Researcher: What is the starting design, and how does it sit?

The target, the cupin domain of an alphaproteobacterial (S)-ureidoglycine aminohydrolase family protein: MATPSIVSFDSVSPEREESLPAAEKLISGTPHQLTENIYEGASGKFFTGFWSSDIGKWHVNYDGEEEFCHILEGEIILTSTEGEAQEFRAGDRFVVPAGFTGTWETVVPCKKLYVISLVG

The starting nanobody, numbered sequentially: EVQLQASGGGFVQPGGSLRLSCAASGYISSIYAMGWFRQAPGKEREFVSAIRLKPFIKTYYADSVKGRFTISRDNSKNTVYLQMNSLRAEDTATYYCAPSKRGGDYRSADLYDYWGQGTQVTVSS

Folding the sequences together gives this model.
């Protein structure tokens, strides 16, 4: 079995997938989202790519997944269901741990590099 | 525990259409994907279609149904639909839907935790 090749982000032309949060999860705004997933691991549990969002706020639930985020542009606020809020902007890096439940708010149109691992 | 119920089967002539529903109940926030499989008498269960919900939406189709069947999700409900058009006699089977709480190859029945009762689709002239 041959060693798999290293995947450079620059060598991938990902499909661009547009979306909106589910209507039942939307709180405010019309946060148009664009996902460009660069790599999906052979296990189906590892994903990395770019994501962007217009201004808006919606409910999120990270049950069964965790996410490393590196904000490239813009500003967002993550607030837990218990009310703890943290603001992140261009240059910031953070992890949303598995099980986090709360809201994502895009305050200034944003773009992030993500790594998502499905846990379970 | 999430439980799924398939419905919408029936009798239809070749070339006709049916829409199957897969309604989720119970604890739904942990579902990674919902899949449709089918089994005709005397044959093994085979993959039909799946919709991955985490981390983002992606659809999968068996080659035998691509272009004729469409899987979709109701954004306001935890219901997945399988629109079946241009039905053929070989589509006759019991159709099952099942949830997956894991990542992996959603074409594989091994990823799905349990199967409810199916719904019968019969395509006959």

Modeller: The structures and every effect on binding here come from computation, not experiment. In CDR2, P55 rests on target strand residues F47, I116 and L118, and F56 on T35 and Y114. R52 lies against target F47 and salt-bridges E40, while K54 hydrogen-bonds to the D63 backbone. In CDR1, Y27 and S29 hydrogen-bond to target D63, and Y32 packs against L118 while bonding to the G64 and V119 backbones.

Researcher: What do the replacements Y32L, R52L and T59H do?

Modeller: The modelled interaction gets much stronger, making this the working design. L52 gives up the salt bridge but stays on target F47, where a hydrophobic side chain plausibly fits well. H59 adds hydrogen bonds to target E17, and L32 only grazes L118. CDR1 loses its bonds to target D63, while K54 gains N61 and E65, and F56 reaches F47. No single replacement can take the credit.

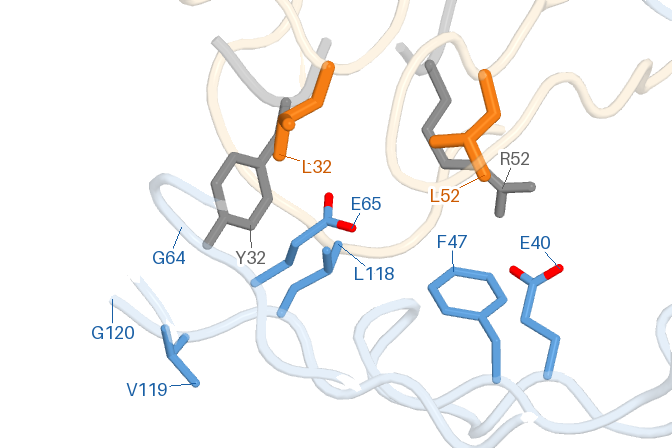
Y32L and R52L near target E40, F47 and L118, with old side chains gray, new ones orange and target residues blue. Here and below, any dashes link polar atoms that lie close in one sampled model; the text goes by what most predictions agree on, which may be fewer bonds.

Researcher: What about S29W and P55M?

Modeller: They strengthen the modelled interaction and are carried forward. M55 covers the same hydrophobic target residues as proline, perhaps fitting them more flexibly. W29 brushes target E24 and K25, where serine had no steady contact. Elsewhere, L32 settles on target L118, K58 packs against E40 and R73 bonds to the L20 backbone, though G104 loses a backbone bond to S43.

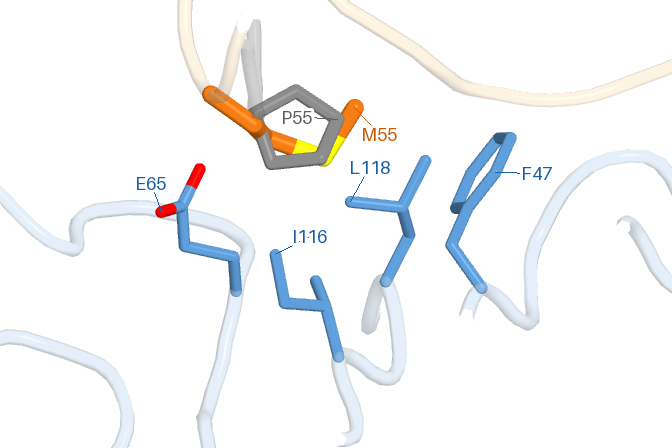
P55M beside target F47, I116 and L118.

Researcher: And Y27N with G104A?

Modeller: The modelled interaction is far weaker, so the working design stands. Y27 had no steady contact, and CDR3's G104 skimmed the target's S43 to K45 loop. The variant cannot be placed reliably, but a methyl group might crowd that loop.

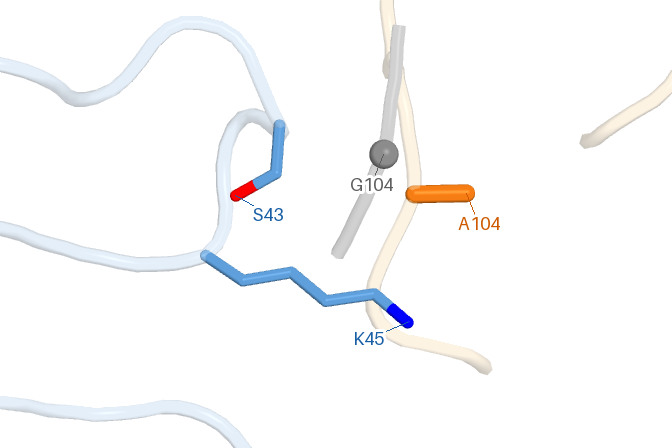
G104A, overlaid on the earlier pose, near target S43 and K45.

Researcher: How do G103Q and Y106W fare?

Modeller: They weaken the modelled interaction sharply and are dropped. Q103 gains packing on target K45 and L118, but W106 loses tyrosine's hydrogen bond to the G44 backbone and its packing on F47. L32 also leaves target L118, and K58 loses its salt bridge to E40. The extra bulk may disturb the neighbours.

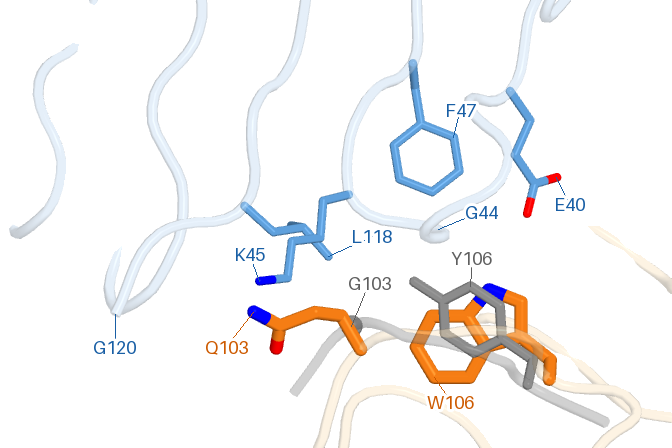
G103Q and Y106W near target G44, K45, F47 and L118.

Researcher: What happens with G104T and D105Y?

Modeller: A much weaker modelled interaction, and neither is kept. Both original residues lightly touched target S43. Larger side chains may not fit there, though no dependable pose emerges to show it.

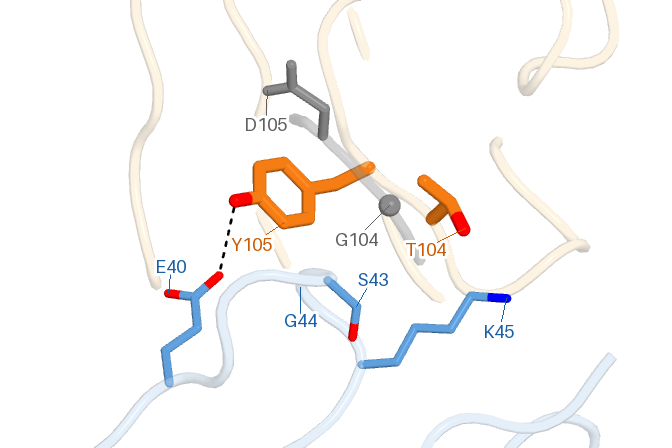
G104T and D105Y beside target S43, G44 and K45.

Researcher: And L52K with F56H?

Modeller: The modelled interaction weakens greatly, so the working design is unchanged. L52 lay on target F47, and F56 spanned T35, N37, F47, Y114 and I116. The new placement is uncertain, but a charge and a smaller, polar ring probably suit this largely hydrophobic surface poorly.

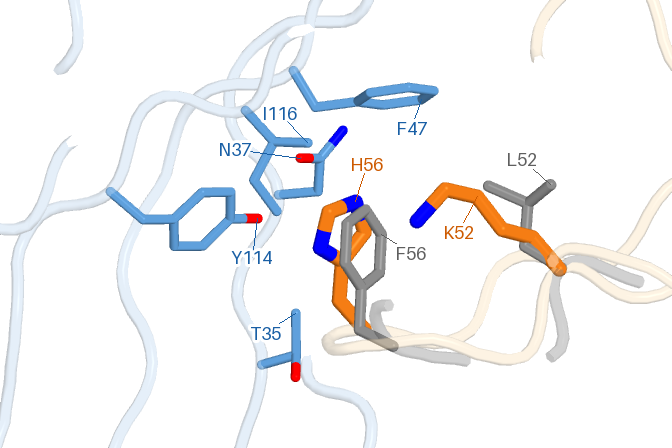
L52K and F56H near target F47, Y114 and I116.

Researcher: What about L52V, K58Q and G104R?

Modeller: This design is set aside, with a far weaker modelled interaction and no trustworthy pose. Valine has less reach toward target F47, glutamine lacks the charge that paired with E40, and arginine adds bulk by the S43 loop. Any could be responsible.

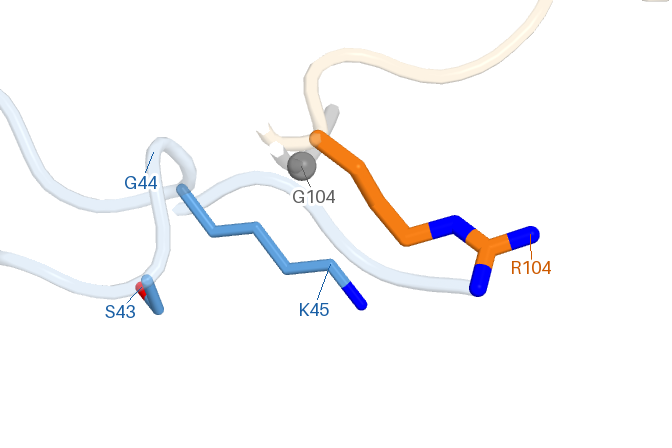
G104R, overlaid on the earlier pose, beside target S43, G44 and K45.

Researcher: What do Y27I and I57L do?

Modeller: The modelled interaction gets weaker, and both are discarded. Neither residue at 27 makes steady contact. I57 packed against target E17, whereas L57 only brushes E17, E18 and S19, so the position of the side chain's branch may matter. Y106 also slips off target F47.

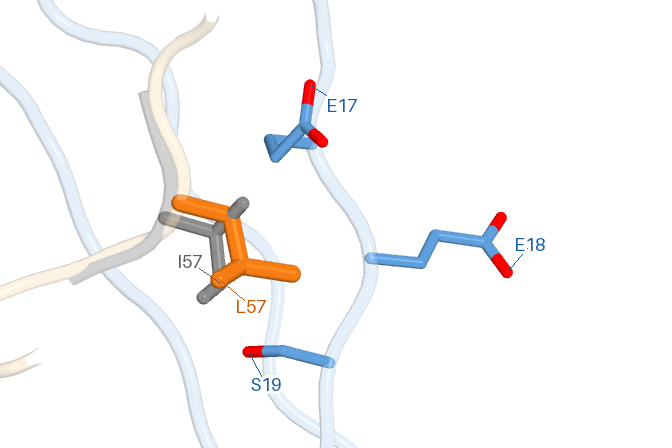
I57L beside target E17, E18 and S19.

Researcher: And Y27Q, G103A and Y106M?

Modeller: They leave the modelled interaction much weaker and are not retained. Q27 makes no steady contact. M106, lacking tyrosine's ring and hydroxyl, loses target G44 and F47. A103 gains packing on target L118 as L32 loses it, which suggests competition for space. M55 trades target F47 for E65.

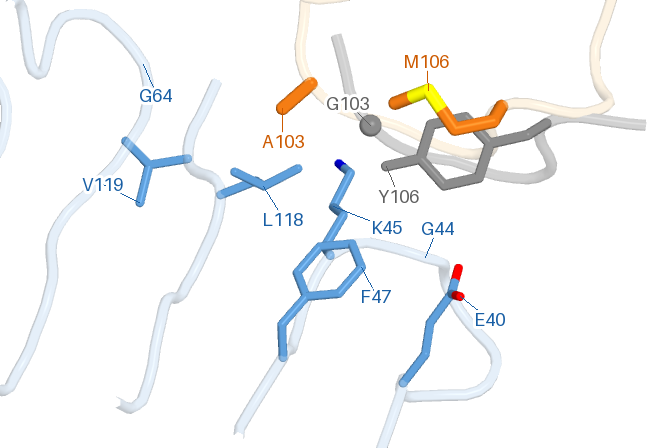
G103A and Y106M near target G44, F47 and L118.

Researcher: How about M55R and G104S?

Modeller: The modelled interaction falls off steeply, so the working design stays. No reliable pose results. Arginine would bring charge to the hydrophobic patch of target F47, I116 and L118 that methionine covered, but serine near the S43 loop could also be the cause.

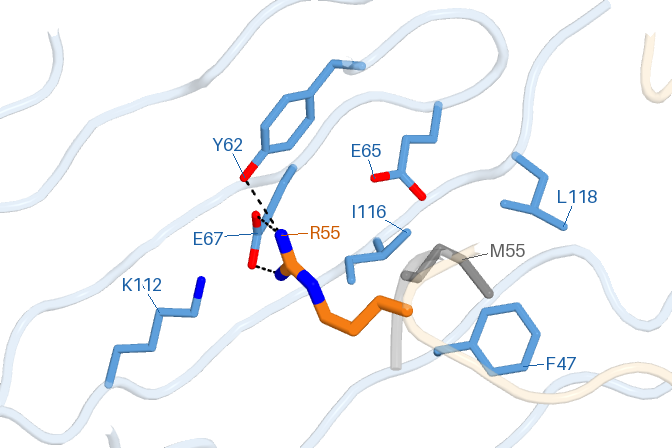
M55R near target F47, E65, I116 and L118.

Researcher: What if L32Y and H59T restore those starting residues?

Modeller: The modelled interaction becomes far weaker, so L32 and H59 remain. Y32 keeps the packing on target L118 and adds a bond to the G64 backbone. T59 grazes target E17, as H59 does in the working design. K58 loses packing on target E40, while I57 gains S19. These modest shifts don't explain so large a drop.

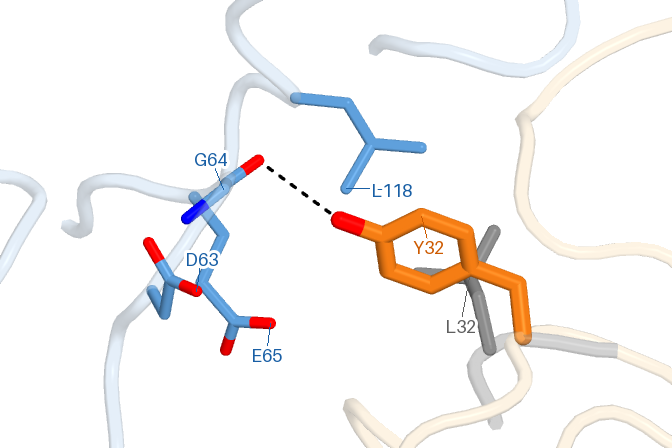
L32Y near target G64 and L118.

Researcher: And L52I, F56Y and G104N?

Modeller: Again the modelled interaction is much weaker, and none is adopted. The pose is unresolved. Isoleucine changes the shape presented to target F47, tyrosine adds a hydroxyl to a ring already in close contact, and asparagine may crowd the S43 loop.

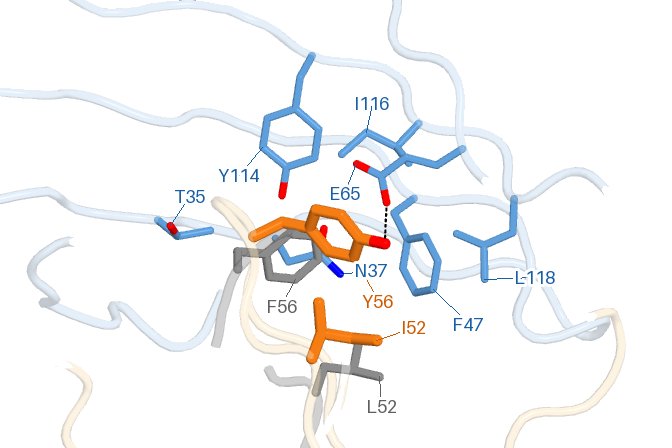
L52I and F56Y near target T35, F47 and Y114.

Researcher: What follows from K54R, K58N and G103V?

Modeller: A large weakening of the modelled interaction, which leaves the working design in place. K54 bonded to the target's N61 and D63 backbones and salt-bridged E65. Arginine keeps the charge but changes the geometry, N58 cannot salt-bridge target E40, and V103 adds bulk near L118. Without a credible pose, these are only possible causes.

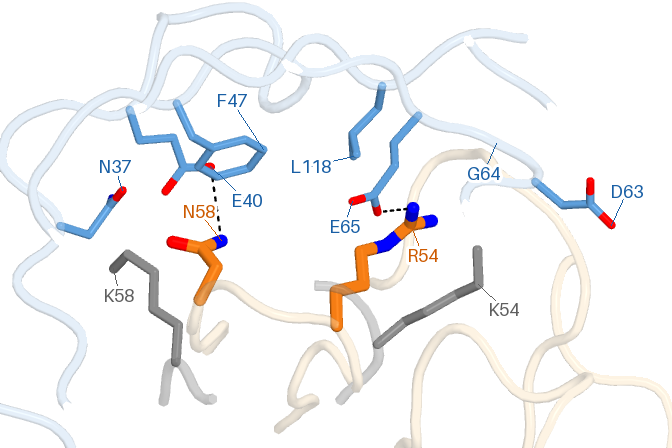
K54R and K58N near target E40, D63 and E65.

Researcher: What about L52M and F56T?

Modeller: Both are passed over, as the modelled interaction weakens markedly. The complex cannot be placed with confidence. Methionine remains hydrophobic, but threonine is probably too small to replace phenylalanine's broad contact with the target strands.

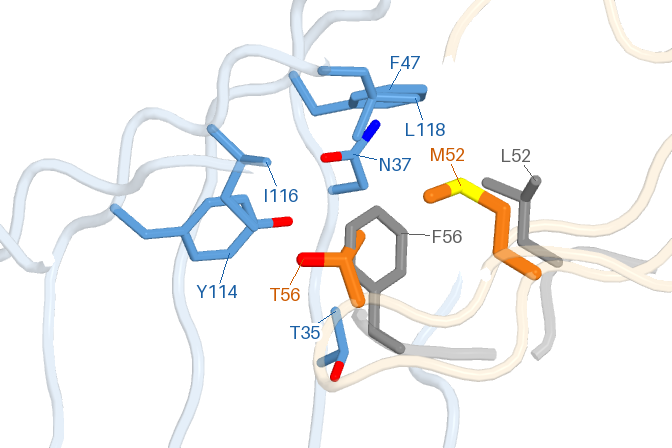
L52M and F56T near target F47, Y114 and I116.

Researcher: And Y27R, K58G and G103A?

Modeller: The modelled interaction gets far weaker, and the pose is uncertain. Y27 had no steady contact to lose, but G58 removes the side chain paired with target E40, and A103 may intrude near L118. None is kept.

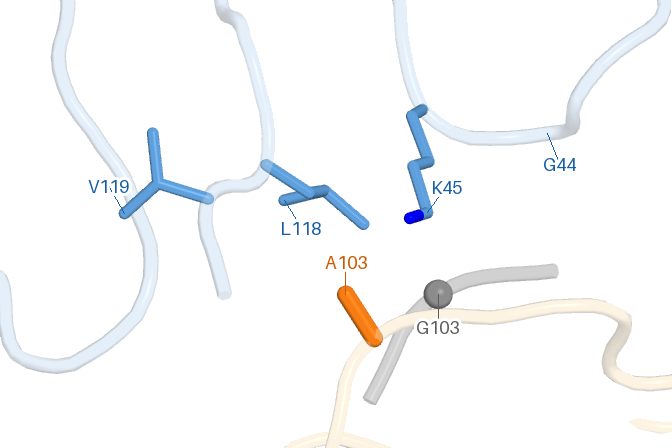
G103A near target G44, K45 and L118.

Researcher: Which design comes out best?

Modeller: The one carrying S29W, Y32L, R52L, P55M and T59H. Its modelled interaction is much stronger than the starting design's, with moderate confidence in the predicted interface.

Its sequence: EVQLQASGGGFVQPGGSLRLSCAASGYIWSILAMGWFRQAPGKEREFVSAILLKMFIKHYYADSVKGRFTISRDNSKNTVYLQMNSLRAEDTATYYCAPSKRGGDYRSADLYDYWGQGTQVTVSS

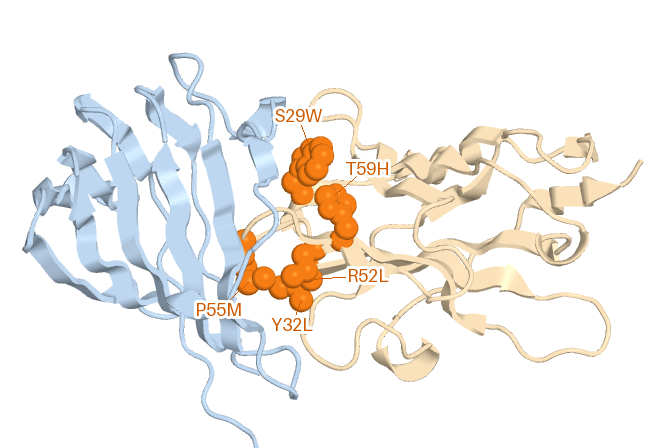
The final complex, with the target pale blue, the binder pale orange and side chains that differ from the start as orange spheres.

Researcher: What does this target want from a binder?

Modeller: The predictions favor hydrophobic cover over target F47, Y114, I116 and L118, supplied by binder L52, M55 and F56, with L32 at the edge. Around this they favor lysines at 54 and 58 for target E65 and E40, isoleucine at 57 against E17, and tyrosine at 106 to reach both F47 and the G44 backbone. The framework contributes hydrogen bonds too: Y60 to target E40, and R73, N75 and N78 to the stretch from L20 to E24.

They argue against charged or polar replacements on the hydrophobic patch, removing the charge at 58, and adding side chains at G103 or G104, where CDR3 passes close to the target. Replacements always came in groups, so each preference is an inference.